Designing a nanobody against a DUF4197 domain-containing protein

How can a binder cover a surface where acidic side chains lie among hydrophobic ones? Burying nonpolar groups is usually favorable, but taking water away from a carboxylate is costly unless a polar partner replaces it. That is the problem posed by a largely helical site on a DUF4197 domain-containing protein from Gammaproteobacteria.

Target sequence: MSVNSMPRRAGLLAAVLGLTLAPAQAGWQDMLKGVLGGGGQDAGTETAVESAAGAPDAGAMTQAVLDALQVGVRRAVDTLGRQGGFLQDRAVRIPLPQELQTAESLLRRLGQDRYADAFIESMNRAAEQAVPQTTDILIDTIKGMSVSDARGIVQGGDDAATRYFQQHSSAQLAEVIRPIVSENMDRVGVTSRYKQFVSRAGFLESFVAEDTLDLDAYVTNRTLDGLFLKLAEEEKRIREQPVARTTEILKDVFGYFDR

Starting nanobody (VHH), 125 residues: QVQLQESGGGLVQPGGSLRLSCAASGFTFGDYYMSWVRQAPGEGREWVSYITDIGGITYYADSVKGRFTIARDNVKNTLYLLMDSLKSDDTAVYYCARTPEFLRPRYVDSPLFVWGQGTQVTVSS

Predicted complex (target, then binder):
Amino acid sequence: MSVNSMPRRAGLLAAVLGLTLAPAQAGWQDMLKGVLGGGGQDAGTETAVESAAGAPDAGAMTQAVLDALQVGVRRAVDTLGRQGGFLQDRAVRIPLPQELQTAESLLRRLGQDRYADAFIESMNRAAEQAVPQTTDILIDTIKGMSVSDARGIVQGGDDAATRYFQQHSSAQLAEVIRPIVSENMDRVGVTSRYKQFVSRAGFLESFVAEDTLDLDAYVTNRTLDGLFLKLAEEEKRIREQPVARTTEILKDVFGYFDR
Amino acid sequence: QVQLQESGGGLVQPGGSLRLSCAASGFTFGDYYMSWVRQAPGEGREWVSYITDIGGITYYADSVKGRFTIARDNVKNTLYLLMDSLKSDDTAVYYCARTPEFLRPRYVDSPLFVWGQGTQVTVSS
């Protein structure tokens, strides 16, 4: 019987480089400046570009960044909030926690797949149901975000705006979204599926005290990972495809730098 | 086989800054959540911060929120803790830890955690 482990990394092969370099605080700013093109130090460069005929000013570039994120969030939520939006998309599918994958492999070798499948399906269904309820929180967070280097973001890589948003908002978003995720996990019965899974595996009770369990945090983290990944994909479409630029500021700013 | 080696500790004055590093080997670093945990003299272990496997989401204990920054580089297999506005209460041995994804991080005594060797941070004038 082959080990039927679903390494959660199979769908994440390329994403590890793009998202893992993005912390939000002062001491790591040398790494961030490299990624964002050193924008805080380029005030003279922005002035020089702005003096060219038709060049967007810093305010227009800031608004384009915020608009791109808001358009992208609405599209990401529409994709992920459908039935199967997480479960059937290998790039965002929520796997069993890493520490449970040995038990998963055992149950699958013994023909007891349904306990692992039910637990996985419940976590993904909770995320799918939670995501539409997070739209206003995501939009409000974007609108309240201060953008200090709009030019570096506009001229950056395919997901520069998404990385900036993630760096500046992820802890706040995890805290405020967690109750929504928890409510949907209760509705779907995620904890019941967890208990059925570990009961069939038969060995985890000695290693996991029930008061130490935090499945809510795990599913919240994976839901946000999926949201950020899909937001990055939508940002790429806005940058690459003129029809994806649905507002005048997106057309003006990204059209100018795109050619 | 799993190895976590911290560095960057030392003596610093109150209000100062330090950058801790943790070099990881013997496992696929990018597959795991990572934490910083500290232990002051004569005290139990206190969870400080954790970061998810792809680095998109970070969490902080209230005692360090706004002053400390956790980061990771999955290409270099390195975890970081950037500490600003250090206080005497921050004096401790700081450990890098591989963290169970589904357990409350403040229950650091779980055998599912994997620990580094620790680096001393001392904040005094």

All structures and all gains or losses in binding described here are computed, and none has been checked by experiment. Residues are numbered sequentially along each chain, not by an antibody scheme. Every change is in the binder, whose variable loops are CDR1, CDR2 and CDR3, and each trial is built on and compared with the best design so far.

1. What does D31Q do in CDR1? It is predicted to be neutral. The binder's Asp31 only grazes the target's Gln98, and glutamine does the same, although the pose shifts. The charge at this peripheral position seems to matter little, and the starting design is kept.

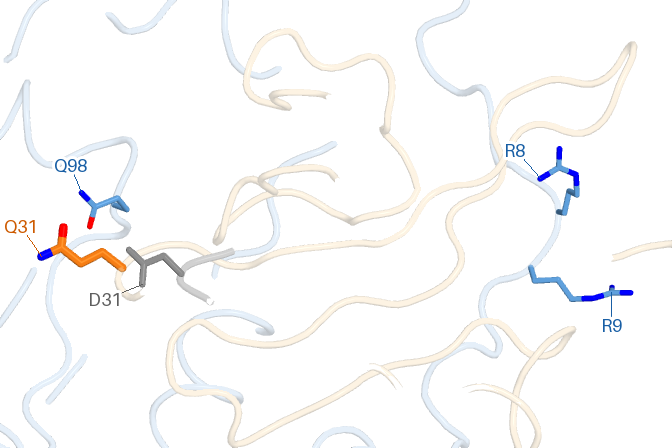
D31Q near target Arg8, Arg9 and Gln98, with the old side chain in gray, the new one in orange and target residues in blue. Only one of the repeated predictions is pictured each time, with dashes for its possible hydrogen bonds; a bond that most other predictions lack is treated as absent in the text.

2. How does the design fare with Y107A in CDR3? The predicted effect is large and positive. Tyrosine rests against the target's Thr212, and alanine keeps that contact as the binder repositions. A methyl group is apparently enough here, and removing the ring may let the loop settle more comfortably. Y107A is carried forward.

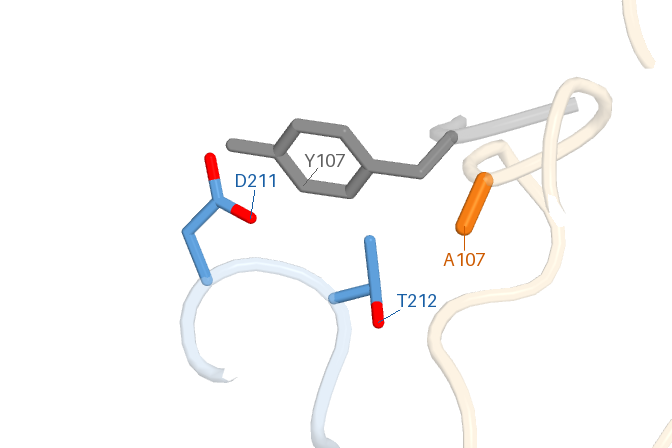
Y107A beside target Asp211 and Thr212.

3. What follows from S110F, further along CDR3? This change is predicted to be strongly deleterious. Serine lightly brushes the target's Phe207, whereas the phenylalanine variant cannot be placed on the target with confidence. An aromatic neighbor might seem inviting, but the added ring may crowd the interface or disturb the loop. Ser110 stays in the binder.

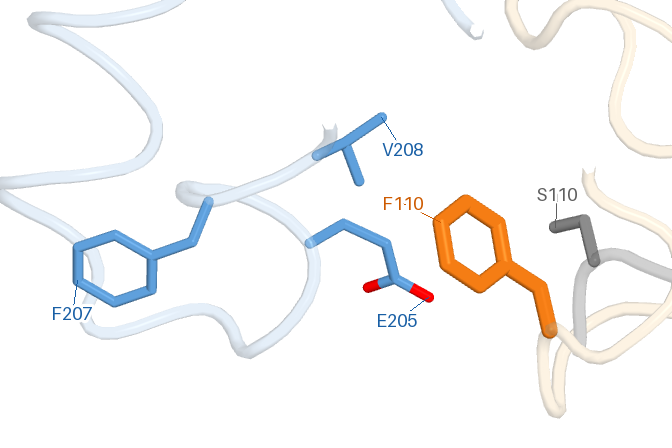
S110F with target Glu205, Phe207 and Val208.

4. What happens when Y50N/L103Q alters CDR2 and CDR3 together? The predicted effect is strongly negative. Beforehand, the binder's Tyr50 hydrogen-bonds to target Asn221 and its Leu103 lies against target Thr212; afterward, no reliable pose emerges. Asparagine may be too short to keep the bond, and glutamine too polar to replace leucine, but their effects cannot be separated. Both are discarded.

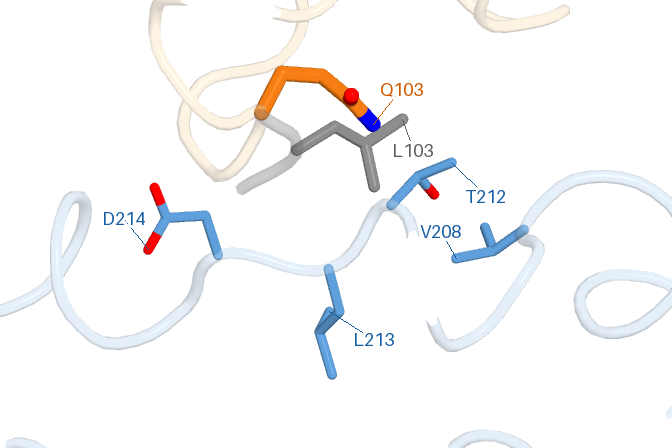
L103Q, with the variant laid onto the earlier design's pose, near target Val208, Thr212, Leu213 and Asp214.

5. Does L112F in CDR3 make a difference? The prediction is neutral. Leucine contacts the target's Phe207, while phenylalanine, in a shifted pose, also reaches Glu99 and Val208. Touching more of the target does not by itself make a better design, and the binder keeps Leu112.

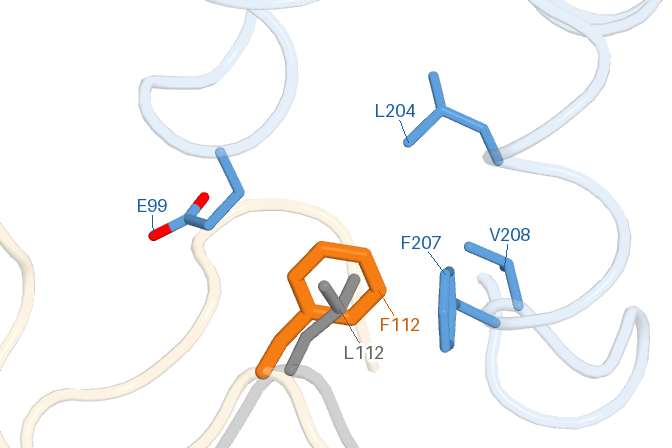
L112F among target Glu99, Leu204, Phe207 and Val208.

6. What is the effect of A107L in CDR3? Leucine is predicted to be highly deleterious. Alanine sits against target Thr212, but with leucine the binder's placement becomes uncertain. Since tyrosine and leucine both fare far worse than alanine, the likely constraint is space, whether the larger group is aromatic or aliphatic. Ala107 is retained.

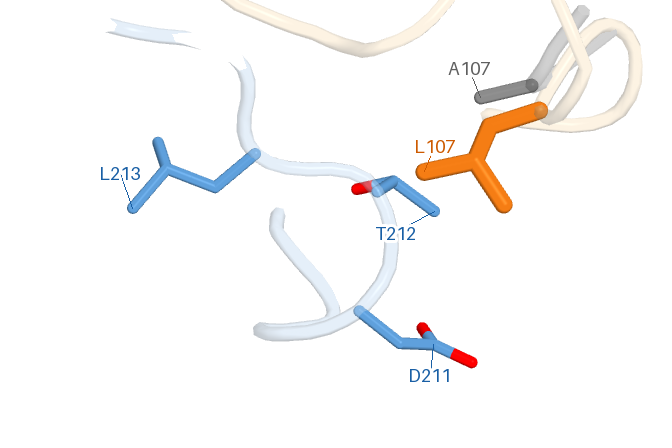
A107L, with the variant laid onto the earlier design's pose, beside target Asp211, Thr212 and Leu213.

7. How does I51L/F102V, in CDR2 and CDR3, compare? A large negative effect is predicted. The binder's Ile51 has no consistent target contact, but its Phe102 nestles among target Pro97, Glu99, Leu100, Tyr194, Val208 and Leu213, with a main-chain hydrogen bond to the backbone of Asp214. The variant has no dependable pose. Valine plausibly underfills this mostly hydrophobic pocket, although I51L could also unsettle CDR2. Neither change is kept.

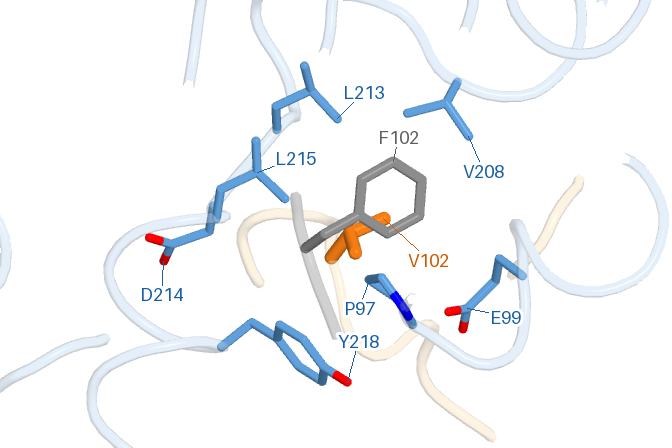
F102V with target residues including Pro97, Glu99, Val208, Leu213 and Asp214.

8. What comes of P100N in CDR3? It is predicted to be strongly deleterious. Proline leans on the target's Glu99, and the asparagine variant gives no trustworthy arrangement of the complex. Because proline restricts the backbone, it may hold the following residues in position for their own contacts. The binder keeps Pro100.

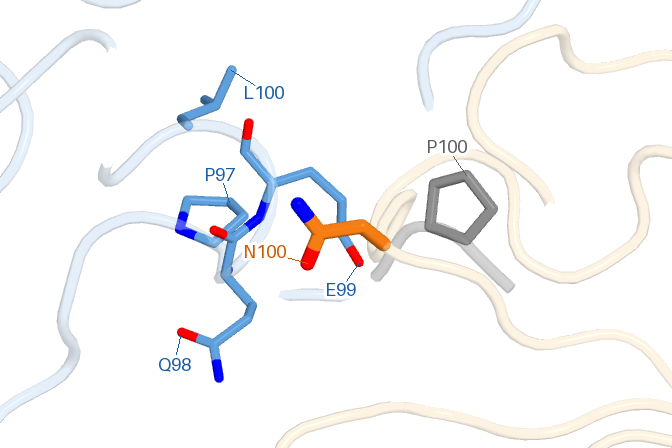
P100N, with the variant laid onto the earlier design's pose, near target Pro97, Gln98, Glu99 and Leu100.

9. What does E101Q do at the next CDR3 position? The predicted effect is positive. Glutamate forms a salt bridge with target Arg222 but also lies near the negative charge of target Glu99. Glutamine gives up the bridge and a contact with Pro97, packs against Glu99, and keeps the Tyr218 contact and the hydrogen bonds to Gln98 and Glu99. As the pose shifts, binder Asp31 and Ile57 gain packing against target Gln98 and Ser170, respectively. Relief of repulsion probably outweighs the lost bridge, and E101Q joins the best design so far.

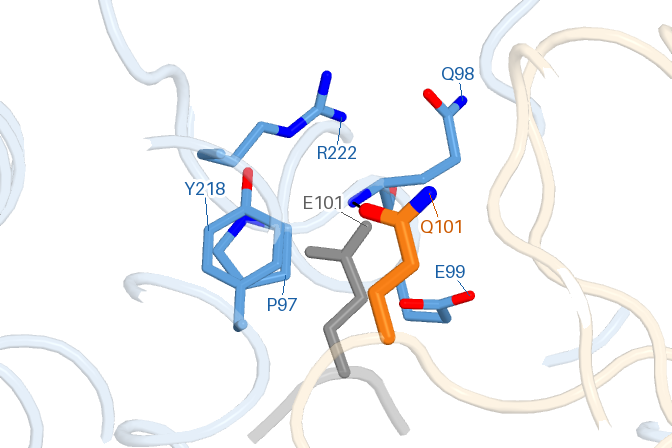
E101Q among target Pro97, Gln98, Glu99, Tyr218 and Arg222.

10. How does CDR3 respond to A107S/L112I? The pair is predicted to be deleterious. In an altered pose, serine preserves alanine's contact with target Thr212, and isoleucine packs against target Phe207 where leucine only skims Val208. These contacts do not explain the loss, and neither change can be singled out. Both are dropped.

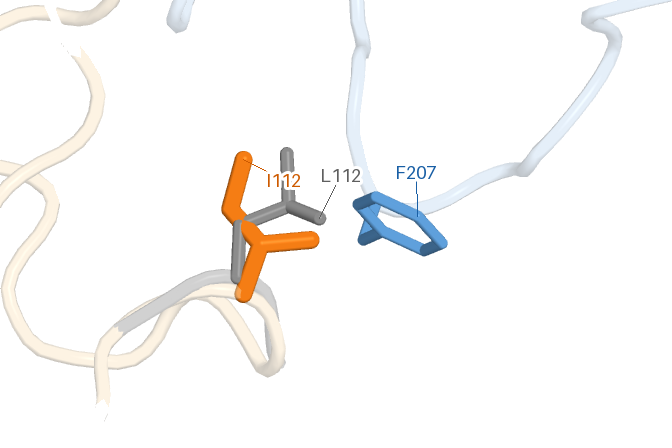
L112I beside target Phe207, with the old binder laid onto the new pose.

11. What about V108L, also in CDR3? The predicted effect is negligible. The pose moves, but neither valine nor leucine makes a lasting contact with the target, so the extra carbon presumably has nothing to engage. Val108 remains in the binder.

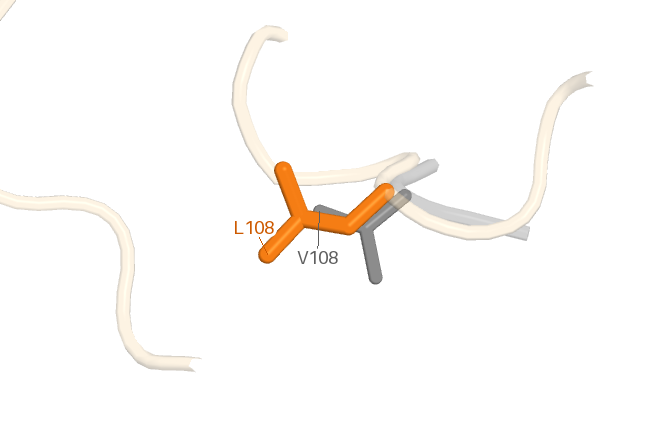
V108L, with no target residue close enough to be drawn.

12. What results from G56K in CDR2? Lysine is predicted to be neutral. It preserves glycine's backbone hydrogen bond to target Ser170 and adds packing against Gln166, while the binder shifts and its Ile57 loses contact with Ser170. The gain and loss may cancel, and the change is not adopted.

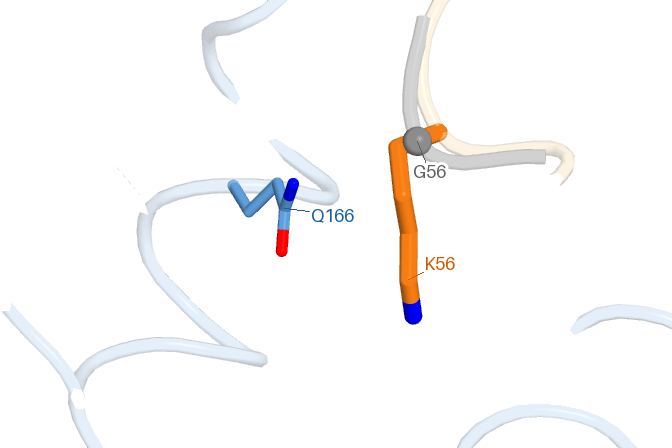
G56K next to target Gln166.

13. How does the design fare with G55S/R104K, in CDR2 and CDR3? Together they are predicted to be beneficial. Gly55 has no steady partner, whereas Ser55 hydrogen-bonds through its backbone to target Gln166 and Asp225, bonds to Asp225 through its hydroxyl, and touches Phe228. Lys104 keeps arginine's hydrogen bonds to the backbones of target Asp211 and Thr212 and its packing against Asp214, and adds packing against Thr212. The pose shifts at some cost: binder Asp31 no longer packs against Gln98, and binder Tyr50 and Gly56 lose their bonds to Asn221 and Ser170. A hydroxyl suits a carboxylate well, but neither change is tested alone, so the credit belongs to the pair. Both are carried forward.

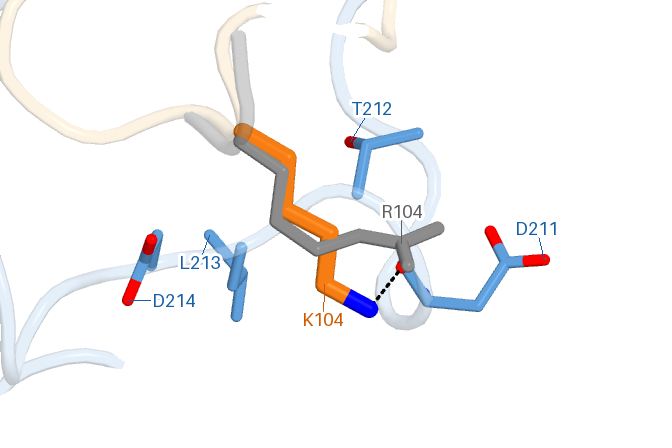
R104K alongside target Asp211, Thr212, Leu213 and Asp214.

14. What does Y33T/F102S do across CDR1 and CDR3? Its predicted effect is large and negative. Threonine loses tyrosine's hydrogen bond to target Asn221. Ser102 keeps the contact with target Pro97 and the backbone bond to Asp214, and adds a Tyr218 contact and hydrogen bonds to Glu99, but no longer reaches Leu100, Tyr194, Val208 or Leu213. In the shifted pose, new packing by binder Ser55 against Asp225 and by binder Lys104 against Asp211 and Leu213 does not compensate. The vacated hydrophobic pocket is a likely cause, though the lost tyrosine may contribute. The pair is rejected.

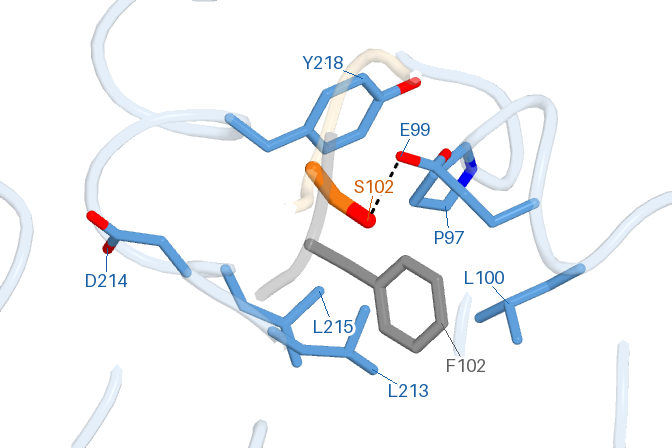
F102S with target residues including Pro97, Glu99, Leu100, Leu213 and Tyr218.

15. What is the consequence of P111V in CDR3? Essentially no effect is predicted. Proline and valine both lie against target Phe207 despite a shift in pose, suggesting that either compact nonpolar side chain serves here. The best design so far keeps Pro111.

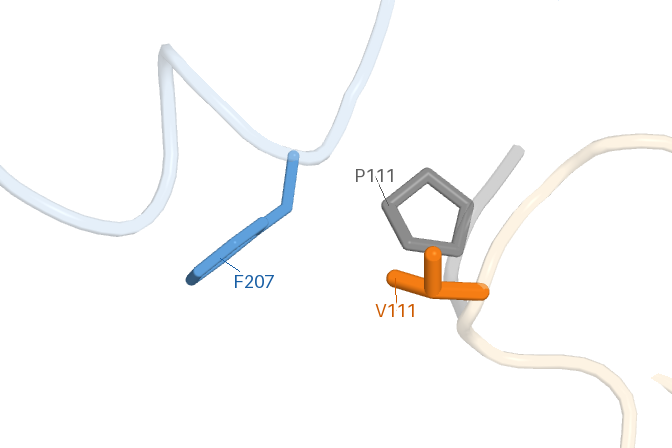
P111V beside target Phe207.

16. How does I54R/K104N, in CDR2 and CDR3, turn out? The combination is predicted to be neutral. Arginine packs against target Asp225 as isoleucine does, but brings its positive charge near target Arg222. Asparagine retains only lysine's backbone bond to target Thr212. With the pose adjusted, binder Tyr50 regains its bond to Asn221 and binder Ser55 loses touch with Phe228. Both positions may be tolerant, or opposing effects may balance. Neither change is taken up.

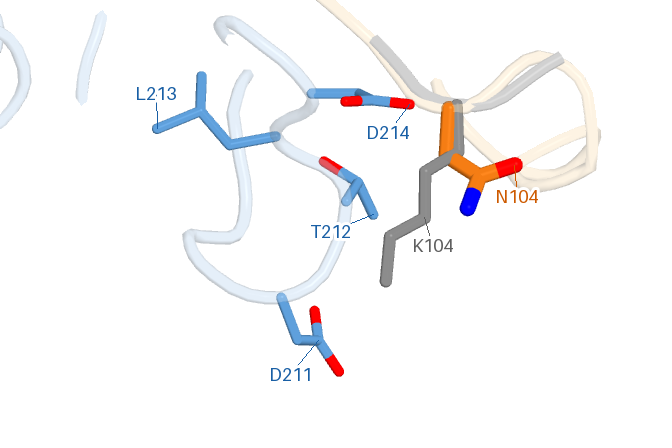
K104N alongside target Asp211, Thr212, Leu213 and Asp214.

The best design overall comes from trial 13 and carries G55S/E101Q/R104K/Y107A. It is predicted to bind far better than the starting nanobody, and its interface is modelled with confidence.

Final sequence: QVQLQESGGGLVQPGGSLRLSCAASGFTFGDYYMSWVRQAPGEGREWVSYITDISGITYYADSVKGRFTIARDNVKNTLYLLMDSLKSDDTAVYYCARTPQFLKPRAVDSPLFVWGQGTQVTVSS

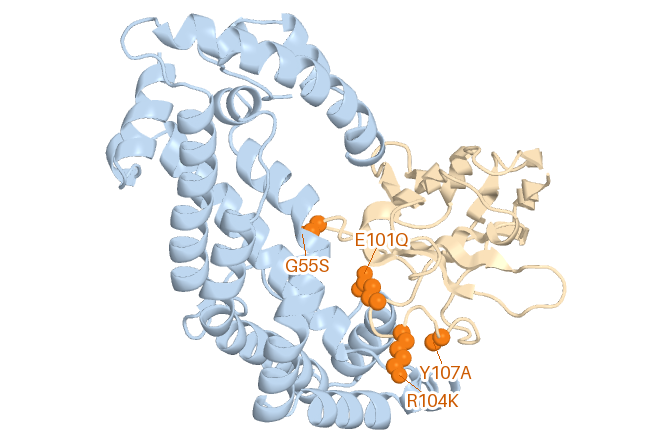
The whole final complex, with the target in pale blue, the binder in pale orange and the side chains changed by G55S/E101Q/R104K/Y107A as orange spheres.

What, then, does this target want from a binder? In CDR3, the predictions favor a large hydrophobic side chain at position 102, where phenylalanine reaches target Pro97, Leu100, Tyr194, Val208 and Leu213, although its replacements are tested only alongside other changes. They also favor proline at 100, an uncharged amide at 101 beside target Glu99, and a small alanine at 107 against target Thr212. Backbone hydrogen bonds from binder positions 102 and 104 fasten this loop to target Asp214 and Thr212.

Elsewhere, binder Tyr33, Thr52, Ile57 and Tyr59 gather around target Asn221, and binder Asp53 pairs with target Arg222. Serine at 55, offering its hydroxyl to target Asp225, is favored in combination with lysine at 104. The predictions argue against bulk at binder positions 107 and 110, a negative charge at 101, asparagine at 100, and the paired changes that shrink Phe102 or replace Tyr50 and Leu103 with amides. The single changes tried at 31, 56, 108, 111 and 112 bring no predicted gain, even when they add contacts.